Scientist: What is the starting design, and how does it sit? These are the sequences.

The target, a plasmid stabilization protein from Hyphomicrobiales: MVHRIAFHARAEAEIDELYELLRDKAGPAIAGTYVGGIYDLIDGLRMFPERGSLRQGKVPDLRIIGYRRRVSIAFVVQKDVVHILGVFYGGRDAQSLLEDRV

The starting nanobody: EVQLVESGGGVVQPGRSLRLSCAASGFTISDSSMHWVRQAPGKGLEWIGNIKKSGYTRYNPSLKSLVTISRDDSTNTLYLQMNSLRAEDTAIYYCAKSDSSEYSDGDVEGLDYWGKGTLVTVSS

A model of the two together, with the target as the first chain:
């Protein structure tokens, strides 16, 4: 089963902010490669949407998958759509921020 | 004011390649997620793909091997490279952007700014 990927506006902004942070620290080539890996992981959810850790909390069926031990990608799967709710750098648990994104 | 102007369309023979351009003004193209969309005669809008702020590209899976999206930040221009063109690729091709980052990939209803389109006819 192939799913569509949908980004919440805040999730897209979080990826863009991470790109800008890494670009300023390490240049556009390194930042692009790093963020490209995040997008590649997200794109893989089209075929394998039930990866990551299912989390208990206020957001039903929330899943978290990690990228390179520094990024958490929060998403839910609803029918044929994977909704990317948040992308958090630095190992933060941001579940409270996700309630407004569902 | 945001403006998008497509160019490079025309009549091309099957099997050939074509590059479309979208000149952007009123904003910096690398600050936005930019999209290509097409509409074949008598059909609905079909999302082709986009390029993210980071340069990452995503494509409609049915077109993935046939198209490449790129941009040139120095000329503020978006490109669509199309290869091995077929008659079913005859369409009006539009570039588009969202006014905000509130966009689902593949959802053309979330695109706020559109060019007028450029017609590509694939014919002998």
């Amino acid at each position: 089963m192939v799913h569509r990927i949908a980004f919440h506006a805040r999730a897209e902004a979080e990826i863009d902010e991470l790109y800008e942070l890494l670009r300023d620290k390490a240049g556009p080539a390194i930042a692009g490669t790093y963020v490209g890996g995040i997008y590649d992981l997200i794109d893989g959810l089209r075929m394998f949407p039930e990866r990551g850790s299912l989390r208990q909390g206020k957001v039903p069926d929330l899943r978290i998958i990690g990228y390179r031990r520094r990024v958490s990608i929060a998403f839910v799967v609803q029918k044929d759509v994977v909704h990317i709710l948040g992308v958090f750098y630095g190992g933060r648990d941001a579940q409270s921020l996700l309630e407004d994104r569902v | 004011e945001v403006q998008l102007v497509e160019s490079g369309g025309g009549v091309v023979q099957p099997g050939r390649s074509l590059r479309l351009s979208c000149a952007a003004s009123g904003f910096t193209i690398s600050d936005s997620s930019m999209h290509w969309v097409r509409q074949a005669p008598g059909k609905g809008l079909e999302w082709i793909g986009n390029i993210k702020k980071s340069g990452y590209t995503r494509y409609n899976p049915s077109l993935k091997s046939l198209v490449t999206i790129s941009r040139d930040d120095s000329t503020n221009t978006l490109y669509l490279q199309m290869n091995s063109l077929r008659a079913e690729d005859t369409a009006i091709y539009y570039c588009a952007k969202s006014d905000s980052s509130e966009y689902s990939d593949g959802d053309v209803e979330g695109l706020d700014y559109w060019g007028k389109g450029t017609l590509v006819t694939v014919s002998s």

Colleague: All structures and outcomes here are computed, not measured. The binder's CDR2 loop lies against acidic helices, where K52, K53 and R58 form salt bridges with target E12, E20 and D43, respectively. In CDR3, S101 hydrogen-bonds to the backbone of target A9.

Scientist: The first round is K53H/R58K/S101A, altering the partners of target E20, D43 and A9. What happens?

Colleague: Predicted binding is improved, making this the incumbent. H53 hydrogen-bonds to target E20, K58 keeps the D43 bridge, and A101 pairs backbones with A9. Binder S104 gains a hydrogen bond to target I5's backbone. CDR3 may be better seated, though no edit can take sole credit.

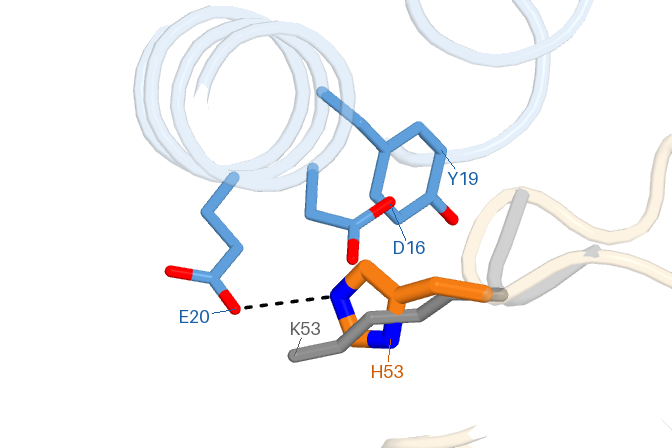
K53H beside target D16, Y19 and E20, with the old side chain gray, the new orange and target residues blue. Here and below, any dashes link polar atoms that lie close in one sampled model; a bond that most other predictions lack is treated as absent in the text.

Scientist: What about S33Y/Y56F/E102G? S33 grazes target E12, while Y56 and E102 hydrogen-bond to target D40 and H83.

Colleague: It underperforms badly in silico, with no reliable pose. Both side-chain hydrogen bonds become impossible, and tyrosine may crowd position 33.

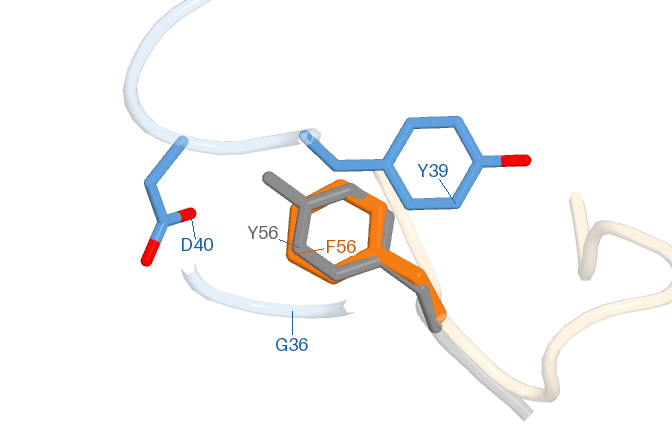
Y56F overlaid on the incumbent's pose, near target G36, Y39 and D40.

Scientist: K52F/H53N/Y103I changes the bridge to target E12, the bond to E20 and a residue pairing backbones with F7. How does it fare?

Colleague: It is expected to reduce affinity sharply. The binder cannot be placed with confidence, but removing the positive charge beside target E12 is a plausible cost.

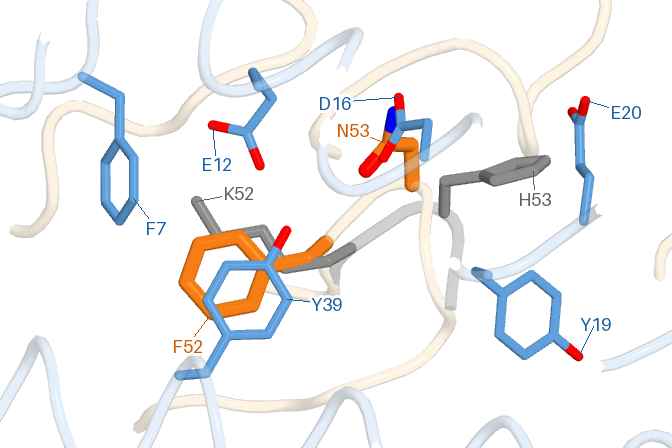
H53N and K52F overlaid on the incumbent's pose, near target E12, D16, E20 and Y39.

Scientist: And K52N/Y56K/S104Q? K52 and Y56 both rest on target Y39, and S104 bonds to target R4 and I5.

Colleague: Predicted binding is greatly reduced, and no dependable pose emerges. Asparagine cannot keep the E12 salt bridge, and lysine probably covers the target helix less well than a ring.

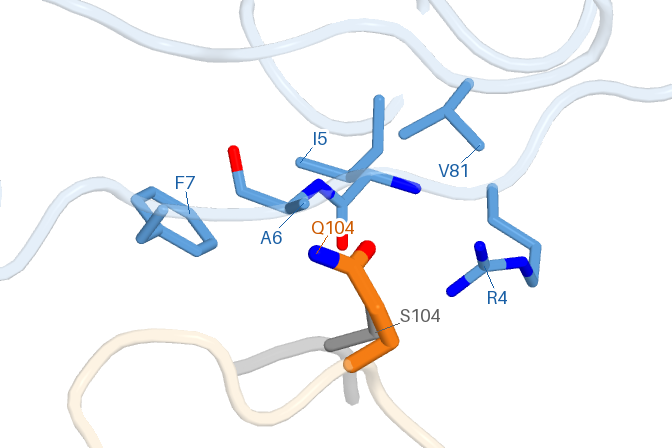
S104Q overlaid on the incumbent's pose, near target R4, I5, A6 and F7.

Scientist: Take S54M/E102I/S104I. S54 touches target Y19 and V35, while E102 and S104 line the target strand from R4 to F7.

Colleague: That is predicted to impair binding severely, leaving the placement uncertain. Hydrophobic replacements give up side-chain hydrogen bonds, perhaps without finding pockets in return.

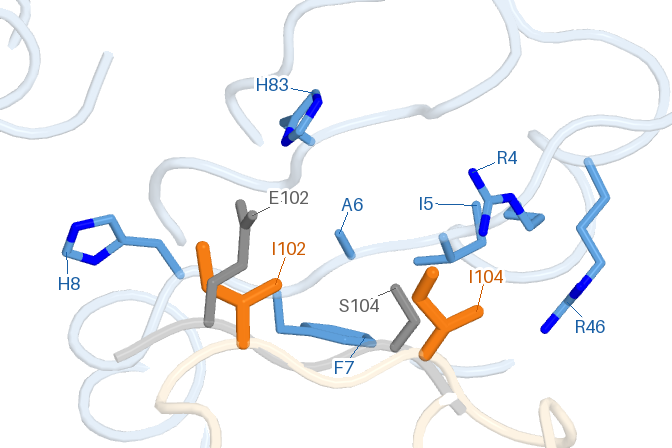
E102I and S104I with target R4, I5, A6, F7 and H83.

Scientist: How about S54W/E102Y/S104Y, putting aromatics against those same patches?

Colleague: It underperforms in silico. W54 adds contact with target D16, Y102 reaches H8, and Y104 lies on R4, A6 and V81. However, binder H53 and Y56 lose their bonds to target E20 and D40, so the bulk may disturb CDR2's fit.

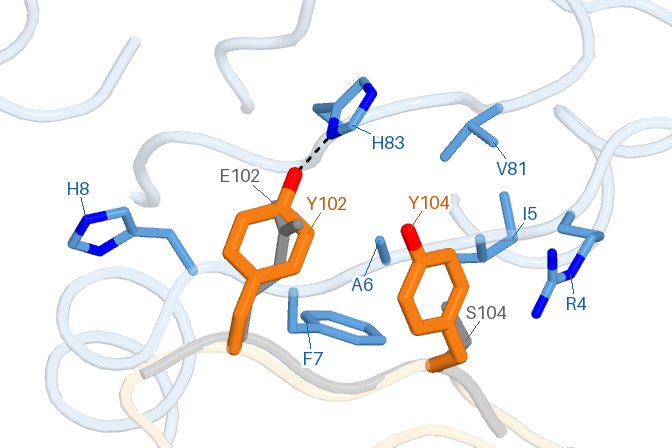
E102Y and S104Y with target R4, A6, F7, H8, V81 and H83.

Scientist: Next is K58R/Y103F/G106D. K58 bridges to target D43, Y103 pairs backbones with F7, and G106 has no lasting contact.

Colleague: This is expected to enhance affinity, and all three edits carry forward. R58 keeps its bridge and also leans on target I5 and F7. F103 nestles among target A6, F7, H8, H83 and L85. D106 pairs backbones with target I5 and forms a salt bridge with R46, while binder E102 takes over A101's backbone bond. Aromatic packing, strand pairing and complementary charge probably work together.

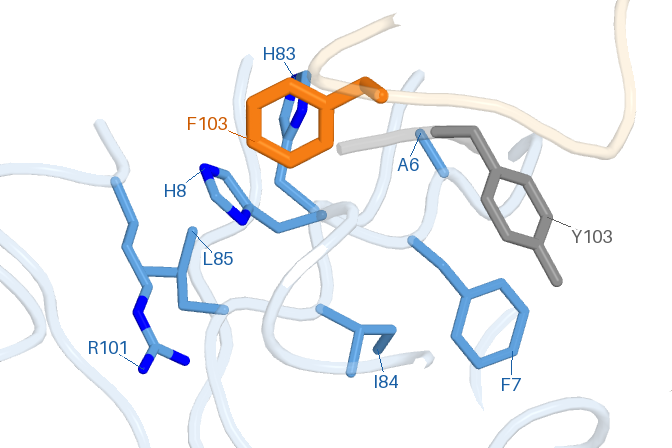
Y103F, with the old binder overlaid on the new pose, among target A6, F7, H8, H83 and L85.

Scientist: From there, what does Y56T/R58K/F103M do? Y56 covers target G36, Y39 and D40, and the other two share F7.

Colleague: Predicted binding falls steeply, with no trustworthy pose. Lysine at 58 is tolerated in the previous incumbent, so I suspect the loss of the two rings.

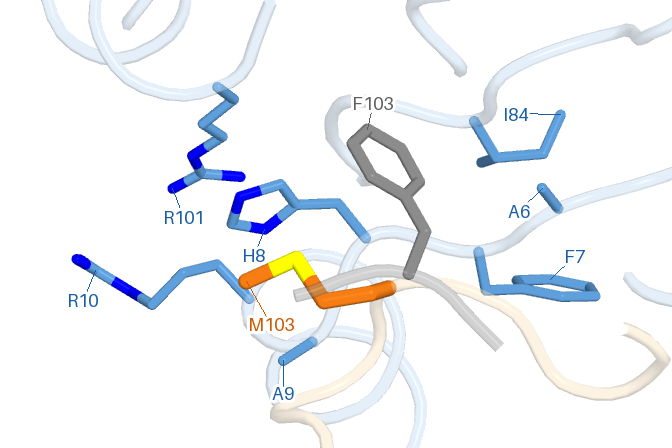
F103M overlaid on the incumbent's pose, near target A6, F7, H8 and A9.

Scientist: Consider Y59F/E102R/D105E. Y59's backbone bonds to target R46, E102 bonds to H8 and A9, and D105 touches F7.

Colleague: It underperforms by a wide margin in silico. F59 loses steady contact, R102 reaches the backbone of target D100 and V102, and E105 bridges to R4. Binder S33 and H53 lose bonds to target E12 and E20, suggesting that the new attractions compromise the existing fit.

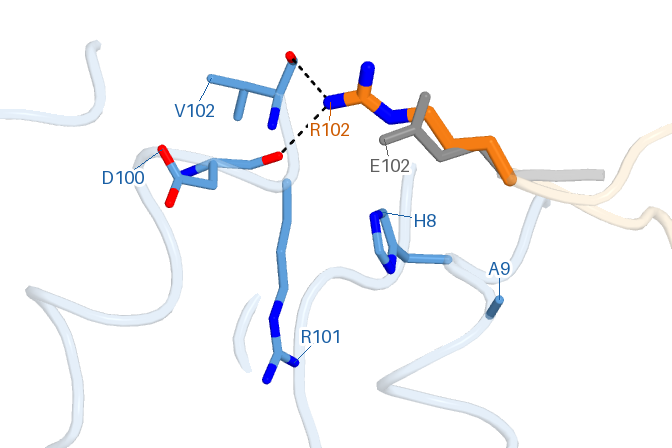
E102R with target H8, A9, D100, R101 and V102.

Scientist: And K52R/F103S/D106G? K52 pairs with target E12, F103 sits against H8 and L85, and D106 holds I5 and R46.

Colleague: Expected affinity is much lower, and the binder shifts. R52 bridges to both target E12 and D16, but S103 only brushes the surface and G106 lets go. The extra bridge apparently cannot replace CDR3's grip.

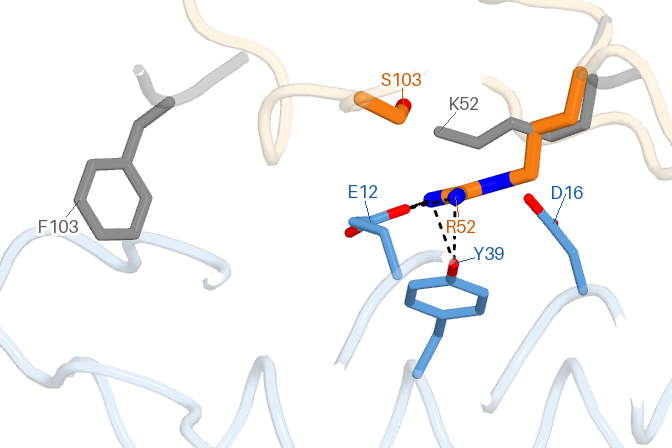
F103S and K52R, with the old binder overlaid on the new pose, near target E12, D16 and Y39.

Scientist: What of H53K/Y56H/E102G? The old residues hydrogen-bond to target E20, D40 and H8, respectively.

Colleague: It outperforms the incumbent in silico and replaces it. K53 restores the salt bridge with target E20. H56 still covers target G36 and Y39 without bonding to D40, and G102 keeps the backbone pairing with A9. The charge pair may outweigh the lost hydrogen bonds. E102G also appears in the second round, so a losing combination can contain an acceptable edit.

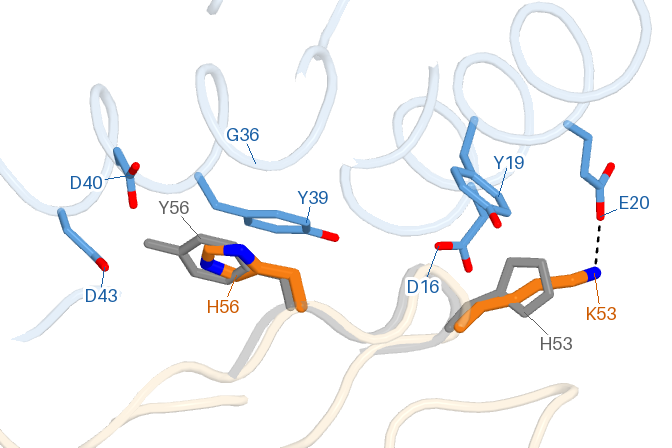
Y56H and H53K with target D16, E20, G36, Y39 and D40.

Scientist: Now S54V/S104T/D106Q. S54 touches target Y19, while S104 and D106 pair backbones with target F7 and I5.

Colleague: It is predicted to impair binding greatly. The pose moves, V54 meets target D16, Y19 and E20, and both backbone pairings vanish. Losing D106's charge, or adding a branched side chain at 104, may unseat the loop.

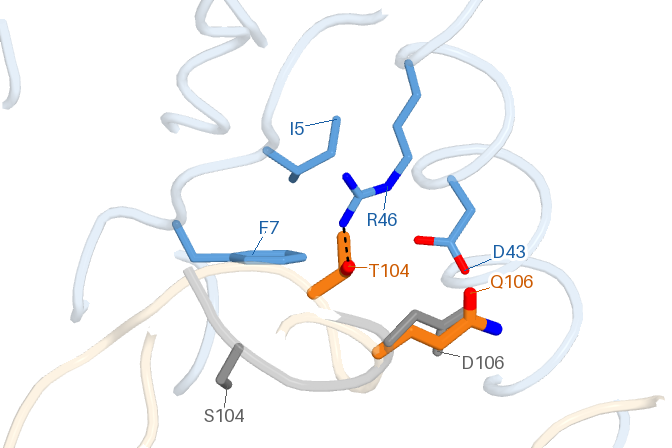
D106Q and S104T, with the old binder overlaid on the new pose, near target I5, F7, D43 and R46.

Scientist: How does K52V/F103Y/D105M compare? K52 contacts target E12 and Y39, F103 reaches L85, and D105 lies on F7 near the like-charged E12.

Colleague: Predicted binding is reduced. V52 keeps only target Y39, Y103 trades L85 for a bond to target R101's backbone, and M105 touches A6. Any relief of repulsion seems too small to repay the lost salt bridge and packing.

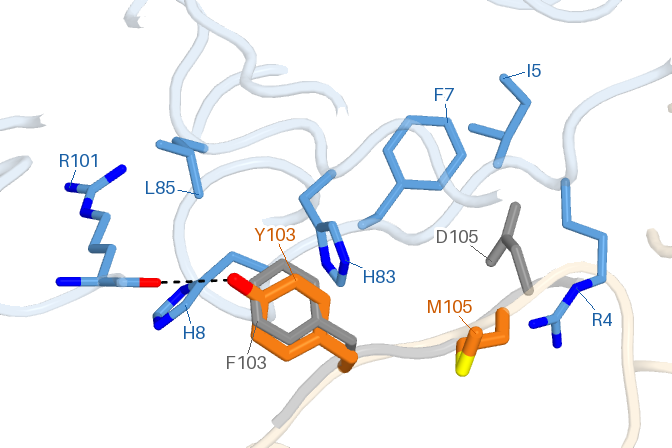
F103Y and D105M with target F7, H8, H83, L85 and R101.

Scientist: What about S54H/D105L/D107Y? S54 and D105 touch target Y19 and F7, and D107 forms a salt bridge with R4.

Colleague: A large drop in affinity is expected. There is no credible pose to explain it, though removing the charge facing target R4 could contribute.

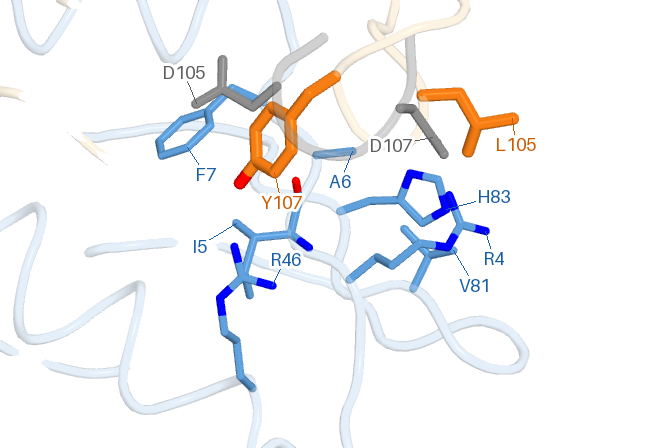
D105L and D107Y overlaid on the incumbent's pose, near target R4, I5, A6 and F7.

Scientist: Then S33K/S54R/S100F? S33 hydrogen-bonds to target E12, S54 rests on Y19, and S100 skims A9.

Colleague: It heavily underperforms in silico. In a displaced pose, K33 and R54 bridge to target E12 and E20, while F100 finds no stable partner. Binder K52 loses its bridge and K53 its packing, so the added charges may compete for acids already paired.

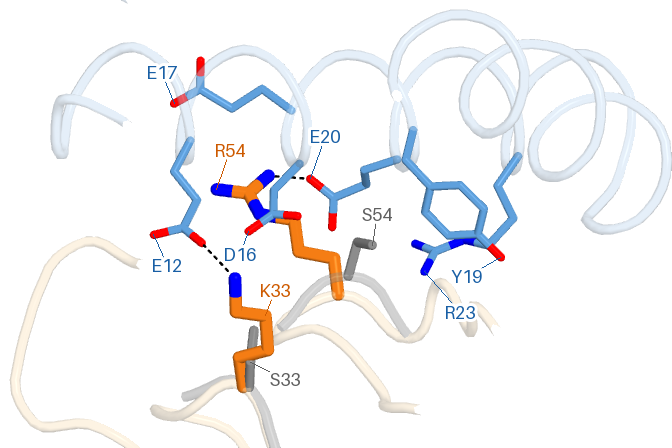
S54R and S33K, with the old binder overlaid on the new pose, near target E12, D16, E20 and R23.

Scientist: And K52H/H56F/D105R? K52 bridges to target E12, H56 covers G36 and Y39, and D105 touches F7.

Colleague: Predicted binding is far weaker, and the pose is unresolved. Histidine is mostly neutral, so it probably replaces lysine poorly, although the other edits may share the blame.

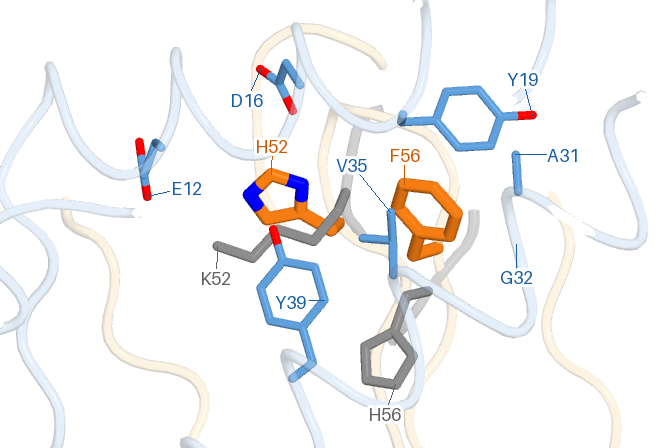
H56F and K52H with target E12, D16, V35 and Y39.

Scientist: Which design ranks highest overall?

Colleague: The incumbent from round eleven, whose predicted binding is greatly improved over the start. Positions 53 and 58 return to their starting residues, leaving Y56H/S101A/E102G/Y103F/G106D.

Its sequence is: EVQLVESGGGVVQPGRSLRLSCAASGFTISDSSMHWVRQAPGKGLEWIGNIKKSGHTRYNPSLKSLVTISRDDSTNTLYLQMNSLRAEDTAIYYCAKSDSAGFSDDDVEGLDYWGKGTLVTVSS

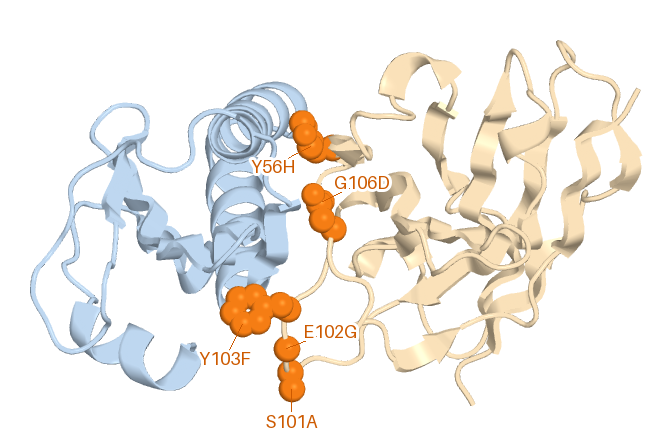
The whole final complex, with the target pale blue, the binder pale orange and side chains that differ from the start as orange spheres.

Scientist: So what does this target want from a binder?

Colleague: Because the edits come in groups, individual preferences are inferences. Against the helices, the predictions favor positive side chains at binder 52, 53 and 58, facing target E12, E20 and D43. They also favor a small serine at 54 and a polar ring at 56, over target G36 and Y39.

Along the target's strand, they favor backbone pairing from binder 102, 104 and 106 to target A9, F7 and I5. Glycine suffices at 102 and serine suits 104. Phenylalanine at 103 supplies packing around target H8, H83 and L85, and aspartates at 106 and 107 meet target R46 and R4.

They disfavor combinations that replace K52, strip the rings from 56 and 103, enlarge 33, 54 or 104, or neutralize those aspartates. Extra contacts appear to offer little when they displace these anchors.